The surface this nanobody comes to cover is mostly loop, with a little strand, and mixes hydrophobic, small polar and acidic side chains. It belongs to a DUF6296 family protein from an unclassified Streptomyces, possibly one domain of it.

Target: MPRRYELVFPGGLEGGQDTVEVTVTGRTGPGGHPIYEDATGIVQAEISDRSEVRVLATGAGQDPAHGVTARPLAS

Starting nanobody: EVQLAESGGGLVEPGGSLRLSCAASGRTSGILFMGWGRQAPGKQRELVATIDNDGKGKYVDSVKGRFTISRDNAKNTVYLQMNSLKPEDTAVYYCNAFWLNEAGYLALSWGQGTQVTVSS

Co-folded model of the target and the binder:
């Protein structure tokens, strides 16, 4: 699994979509895949070996990451 | 759609302080996180601080102890108090919001940015 990904969000600017860089944490998410987090640690995502993304919201509920994609980064 | 308006940037000497504000409007009930990023000349935009709906803030290591993020949920406004500013903090600072749109997709919005310049 890549050490870093870019999470690509819908509604970004044309050609330069809004992205957030995330780095592997060593923890495993509820789906059994590694957890990645942004530099602040508050935006967390589980990313499968097929680059499928589940954004893990803090607080009362987890929200599936509809429309968010993961693009691997060279380490 | 969420619209974000930043203010509070300016020119300050090293060691000085600035307080940035960001007011959110539009579909604010869907906001999950708000925060701040910055883009220095020739560099990629990076997240700096993020705050959740409970008011818990998190920071990148380079600003911990110097920057404080806070929010006023009644006003849908987020603040970044920047103390002990250094020349390397010079950047355009952008407010952001992670929010659920009408279709239930998570979206990321950025404001237009406010310039912070730290120089002697």
């Amino acid at each position: 699994m890549p050490r870093r990904y870019e999470l690509v969000f819908p509604g970004g600017l044309e050609g330069g979509q809004d992205t957030v860089e995330v780095t592997v944490t060593g923890r495993t998410g509820p789906g059994g895949h590694p957890i990645y987090e942004d530099a602040t640690g508050i935006v967390q995502a589980e990313i499968s070996d097929r680059s499928e993304v589940r954004v893990l919201a803090t607080g009362a509920g987890q929200d599936p990451a509809h429309g968010v994609t993961a693009r691997p980064l060279a380490s | 759609e969420v619209q974000l308006a930043e203010s509070g940037g300016g020119l300050v000497e090293p060691g000085g302080s600035l307080r940035l504000s960001c007011a959110a409007s539009g579909r604010t009930s869907g906001i999950l996180f708000m925060g701040w990023g910055r883009q220095a000349p020739g560099k990629q935009r990076e997240l700096v601080a993020t705050i959740d709906n409970d008011g818990k803030g998190k920071y990148v290591d380079s600003v911990k102890g110097r920057f404080t993020i806070s929010r006023d949920n009644a006003k849908n406004t987020v603040y970044l108090q920047m103390n002990s500013l250094k020349p390397e903090d010079t950047a355009v600072y952008y407010c952001n919001a992670f929010w659920l749109n009408e279709a239930g997709y998570l979206a990321l919005s950025w404001g237009q940015g406010t310039q912070v310049t730290v120089s002697s």

Numbering runs sequentially along each chain and follows no antibody scheme. All structures and binding effects here are computed, not measured, and may be mistaken. Each candidate mutates the baseline, the best design so far, and is compared with it. The first baseline is the starting nanobody, which has no reliably modelled position on the target.

Problem: In which direction does K58T/L106Y push predicted binding?

Solution: Downward. The binder trades a positive charge in CDR2 for a short polar group and gains an aromatic ring in CDR3. Neither version docks convincingly, so contacts cannot explain the drop, and the baseline stays.

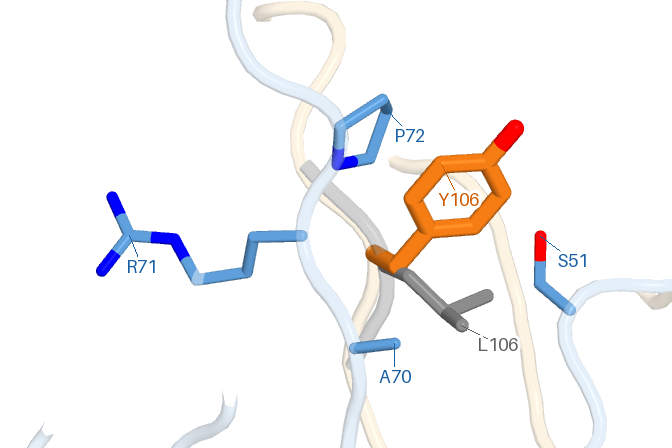
L106Y near target Ser51, Ala70, Arg71 and Pro72, with the old binder laid onto the new pose; in close-ups the old side chain is gray, the new one orange and the target's residues blue. Here and below, any dashes link polar atoms that lie close in one sampled model; the description keeps to bonds found in a majority of the models.

Problem: Does L106Q leave the binder's predicted binding better or worse than the baseline's?

Solution: Worse. A polar amide replaces a hydrophobic CDR3 side chain. The placement remains too uncertain to offer a structural reason, and Leu106 is kept.

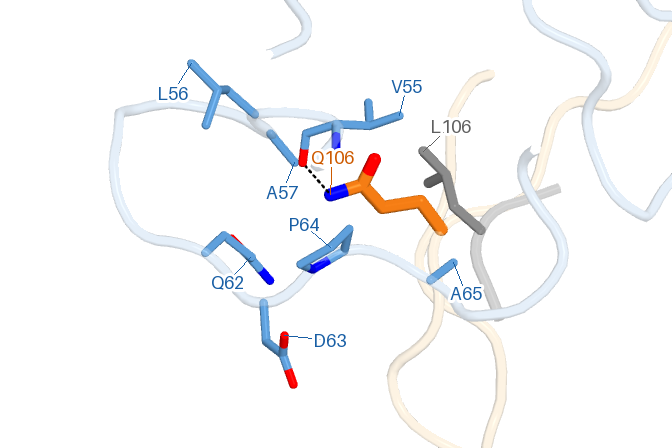
L106Q with target Val55, Leu56, Ala57 and Gln62 to Ala65.

Problem: Which way does T50L/G104L shift predicted affinity for the target?

Solution: Upward, by a lot. A well-defined complex appears, with the binder's Leu50 in CDR2 against target Ile42 and its Leu104 in CDR3 against target Gln62. Added hydrophobic surface plausibly anchors the loops, though this candidate cannot apportion the credit. It becomes the baseline.

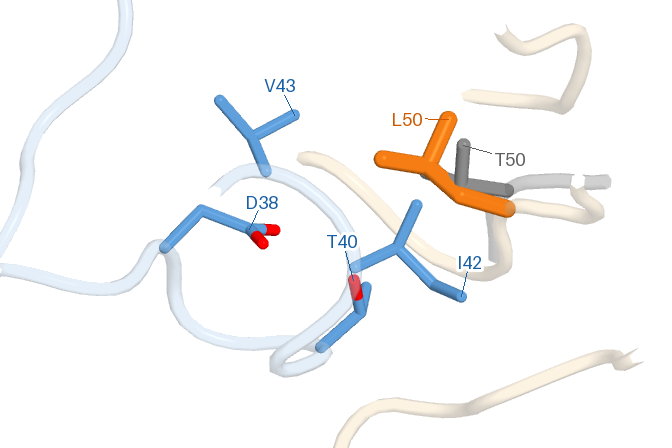
T50L with target Asp38, Thr40, Ile42 and Val43.

Problem: What happens to modelled binding if we go with L104F/L108P?

Solution: It gets much weaker. In the baseline's CDR3, Leu104 meets target Gln62 and Leu108 meets target Phe9; the candidate has no dependable docking. The ring may be too bulky, or proline may distort the backbone. Both mutations are dropped.

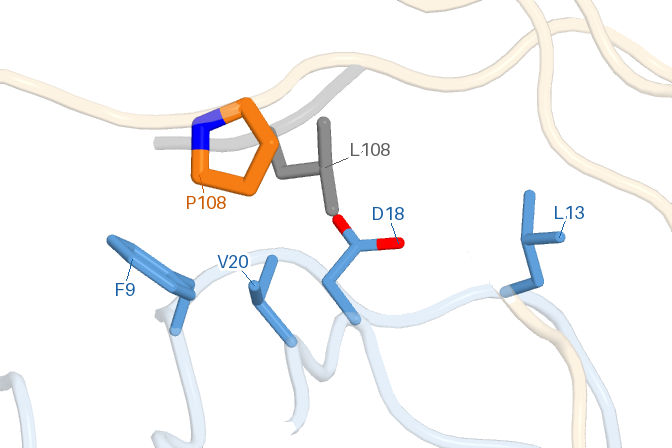
L108P with target Phe9, Leu13, Asp18 and Val20.

Problem: After K58E, how well is this binder predicted to bind?

Solution: Probably less well than before. The binder's Lys58 lies along target Thr40, Gly41 and Ile42, and glutamate loses Gly41. Binder Phe33 also swaps target Val43 for Ala57, and binder Leu100 leaves Pro64. A negative charge may be unwelcome on the loop bearing target Asp38. Lys58 stays.

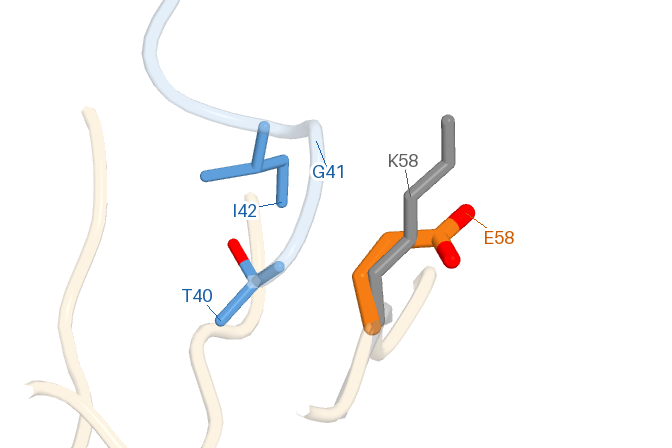
K58E with target Thr40, Gly41 and Ile42.

Problem: In which direction does F98L push computed binding?

Solution: Sharply downward. The binder's Phe98, in CDR3, spans target Phe9, Val20 and Val43, and with leucine the complex becomes uncertain. Being hydrophobic is apparently not enough here: the patch seems to need the ring's breadth. Phe98 is retained.

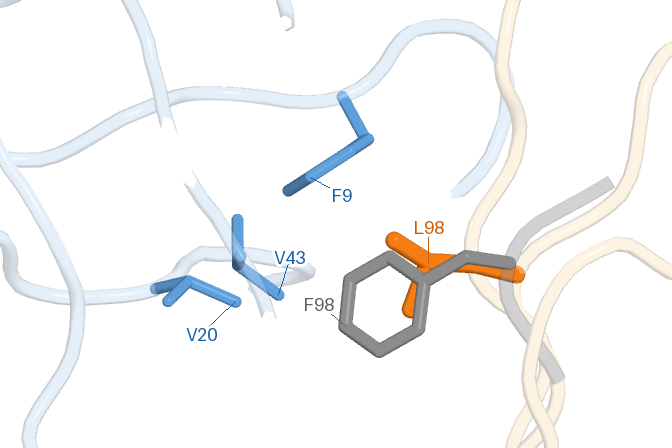
F98L with target Phe9, Val20 and Val43.

Problem: Is binding expected to be better or worse with L50I than in the baseline?

Solution: Much worse. The binder's Leu50 rests on target Ile42, but its isomer yields no trustworthy placement. Isoleucine branches closer to the backbone, so shape is the likely difficulty. The baseline holds.

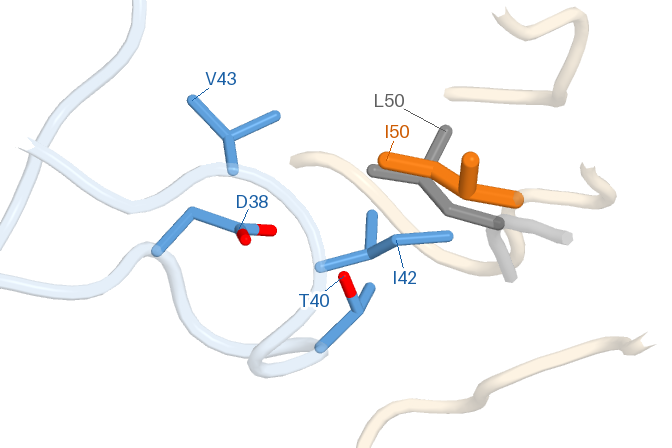
L50I with target Asp38, Thr40, Ile42 and Val43.

Problem: How does L50T/K58R shift predicted affinity?

Solution: Far downward. The binder's Leu50 and Lys58 both touch target Ile42, with Lys58 also covering Thr40 and Gly41, and after the change the docking is unreliable. Threonine removes hydrophobic bulk, while arginine keeps the charge in a broader group. Their effects cannot be separated here, and neither is kept.

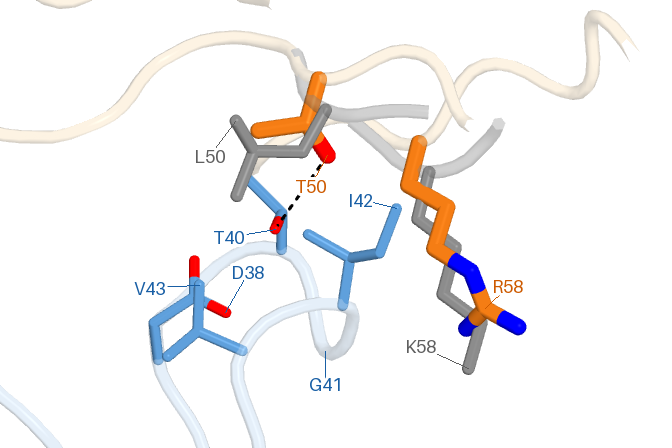
L50T/K58R with target Asp38 and Thr40 to Val43.

Problem: What happens to predicted binding with F33Y/L50Y?

Solution: It weakens greatly. The binder's Phe33, in CDR1, contacts target Ile42 and Val43, and Leu50 shares Ile42. With tyrosines there, no clear binding mode emerges, perhaps because they crowd the spot or bury unpaired hydroxyls. The pair is discarded.

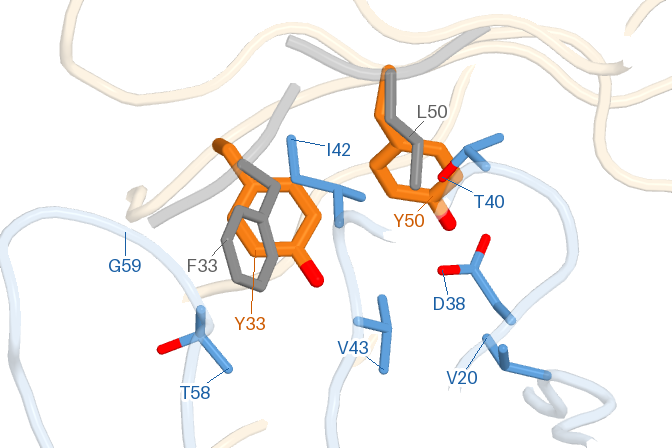
F33Y/L50Y with target Val20, Asp38, Thr40, Ile42, Val43, Thr58 and Gly59.

Problem: After F98D/L106I, how well is the binder expected to bind?

Solution: Probably far less well. The baseline sets Phe98 against target Phe9, Val20 and Val43, and Leu106 against Phe9, Val55, Pro64 and Val68; the candidate cannot be placed with confidence. Burying aspartate among hydrophobic residues is the likelier cause, since even leucine at 98 fares badly. The baseline is unchanged.

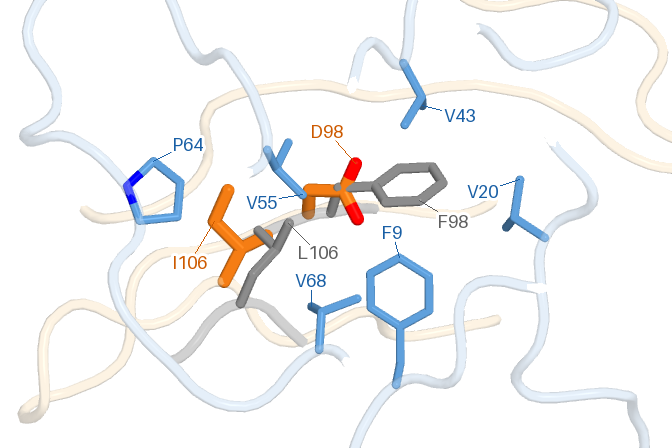
F98D/L106I, laid onto the earlier design's pose, with target Phe9, Val20, Val43, Val55, Pro64 and Val68.

Problem: In which direction does Y105K push modelled binding?

Solution: Downward. The binder's Tyr105, in CDR3, lies over target His66 and Gly67, while lysine keeps only His66. Binder Phe33 also loses target Val43, and binder Lys58 loses Gly41. A positive charge may sit poorly beside histidine. Tyr105 remains.

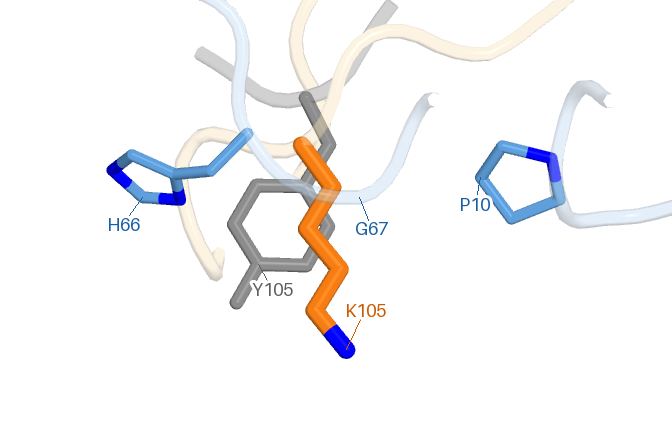
Y105K with target Pro10, His66 and Gly67.

Problem: Does L32F leave predicted binding better or worse than the baseline's?

Solution: Better. The binder's Leu32, in CDR1, only grazes target Ala57 and Pro64, whereas phenylalanine settles against Thr58. The larger side chain probably fills a gap, outweighing binder Leu100's lost contact with Pro64. This is the new baseline.

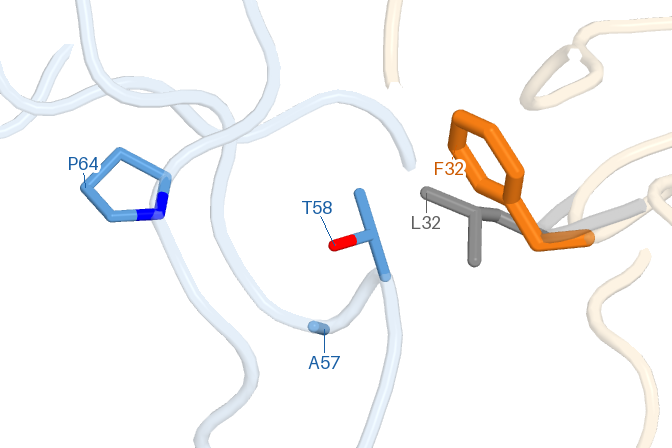
L32F with target Ala57, Thr58 and Pro64.

Problem: Which way is F33I/L106I expected to move affinity?

Solution: Upward. The binder's Ile33 keeps target Ile42 and Val43. Its Ile106 keeps Phe9, Val55 and Val68, though this model lacks the leucine's Ala65 contact and backbone hydrogen bond with His66. Binder Leu50 gains target Thr40, while framework Leu47 loses Val20. These exchanges do not clearly explain the gain, and neither mutation earns it alone. Both are carried forward.

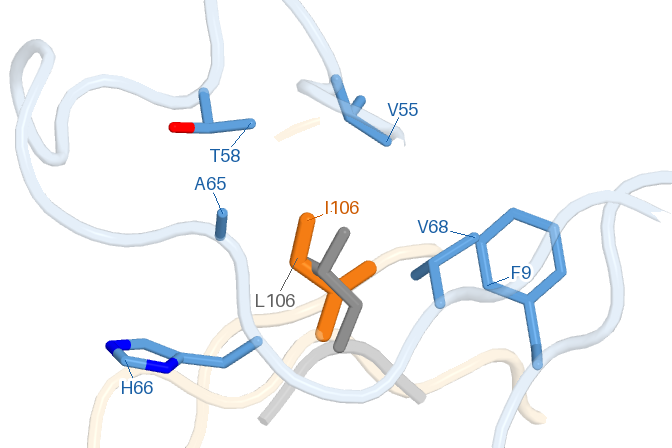
L106I with target Phe9, Val55, Thr58, Ala65, His66 and Val68.

Problem: What happens to computed binding if we go with L50T alone?

Solution: It gets much weaker. The binder's Leu50 now covers target Thr40 and Ile42, and restoring the original threonine is enough to unsettle the complex. Like isoleucine, threonine branches early and probably lacks leucine's fit. Leu50 stays.

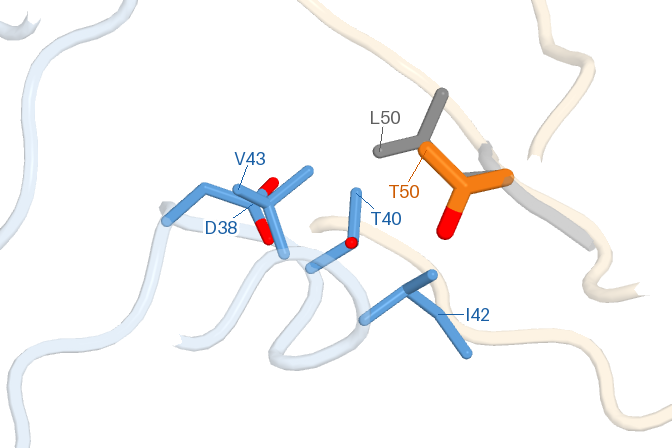
L50T, laid onto the earlier design's pose, with target Asp38, Thr40, Ile42 and Val43.

Problem: After F32H/Y105T, how well is the binder predicted to bind?

Solution: Probably far less well. The binder's His32 keeps target Thr58 and adds Ala60, while its Thr105 keeps His66 and Gly67 and adds Pro10. However, binder Ile33 loses target Val43 and binder Ile106 loses Val68. New peripheral contacts may not repay looser hydrophobic packing. Neither mutation is adopted.

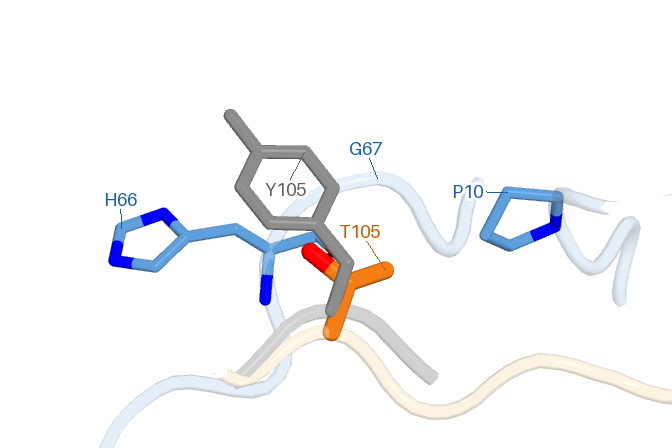
Y105T with target Pro10, His66 and Gly67.

Problem: In which direction does L50N/I106F push predicted binding?

Solution: Steeply downward. The binder's Asn50 still touches target Ile42 and hydrogen-bonds to Asp38 and Thr40, and binder Asp52 joins it at Ile42. Phe106 meets target Phe9, Val55 and Val68, just as isoleucine does. The contacts alone do not explain the fall; stripping water from the amide or accommodating the ring could be costly. The baseline stands.

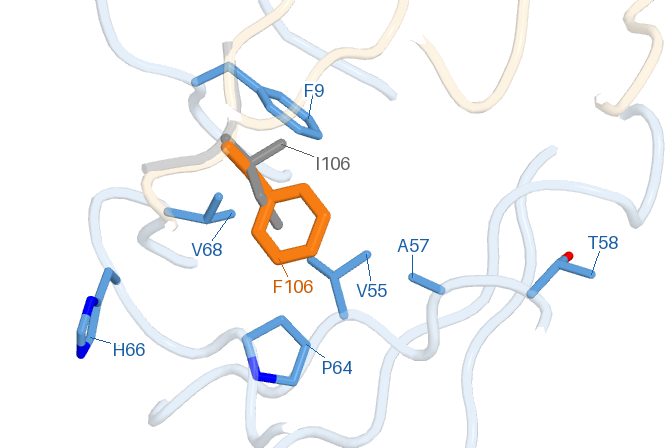
I106F with target Phe9, Val55, Ala57, Thr58, Pro64, His66 and Val68.

Problem: Is predicted binding better or worse with Y105E than in the baseline?

Solution: Better. The binder's Glu105 keeps tyrosine's contact with target His66 but gives up Gly67, and the backbone of binder Ala103 gains a hydrogen bond to His66. Lysine makes the same direct contact yet fares worse, so negative charge may suit the histidine's surroundings. This candidate becomes the baseline.

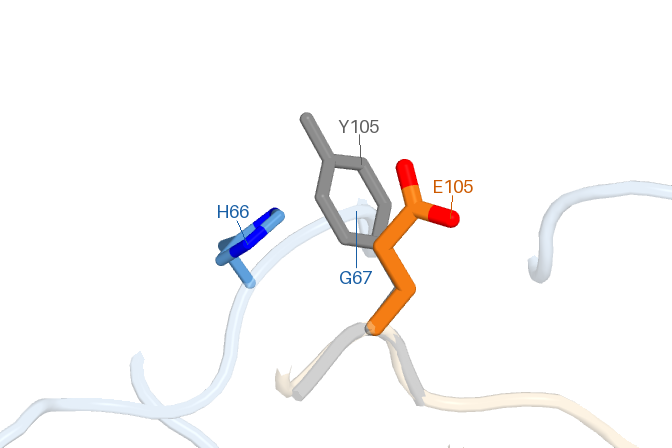
Y105E with target His66 and Gly67.

Problem: How does E105A/I106G shift predicted affinity?

Solution: Far downward. The binder's Ala105 merely brushes target His66. In this baseline Ile106 touches target Phe9, Val55, Ala65 and Val68 and forms a backbone hydrogen bond with His66; glycine keeps only that bond. Binder Leu100 also loses target Thr58 and Ala60, and binder Leu104 loses Asp63. Backbone bonding apparently cannot replace the missing side chains, so both mutations are dropped.

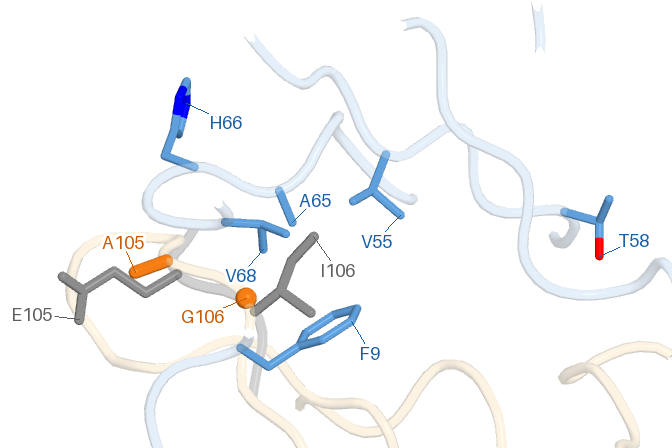
E105A/I106G with target Phe9, Val55, Thr58, Ala65, His66 and Val68.

The best design overall carries L32F/F33I/T50L/G104L/Y105E/L106I. It has a confidently modelled interface and is predicted to bind far better than the start.

Final nanobody: EVQLAESGGGLVEPGGSLRLSCAASGRTSGIFIMGWGRQAPGKQRELVALIDNDGKGKYVDSVKGRFTISRDNAKNTVYLQMNSLKPEDTAVYYCNAFWLNEALEIALSWGQGTQVTVSS

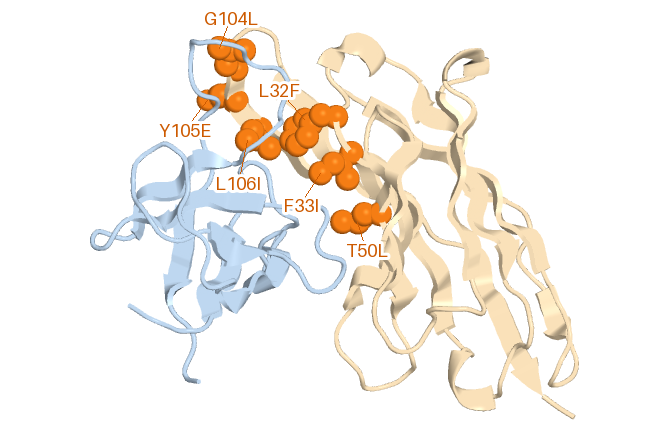
The whole final complex, with the target pale blue, the binder pale orange and side chains that differ from the start as orange spheres.

For this target, the predictions favor closely fitted hydrophobic side chains. The binder's aromatic Phe98 spans target Phe9, Val20 and Val43, with Ile106 and Leu108 also meeting Phe9, and Ile106 reaching Val55 and Val68. Around target Ile42 they favor binder Leu50 and Lys58, accompanied by Ile33, while framework Leu47 and Val60 touch target Asp38 and Ala39. Target Thr58 takes the binder's Phe32 ring and Leu100. At target His66, they favor an acidic side chain at binder position 105, amid hydrogen bonds from the backbones of Ala103, Leu104 and Ile106.

In the binder, the predictions argue against replacing Leu50, even with its isomer, and against shrinking Phe98, putting glutamate at 58 or lysine at 105, or making 106 polar. Proline at 108 and glycine at 106 are suspect too, though each appears only alongside another mutation. Extra contacts or hydrogen bonds do not by themselves bring better predicted binding.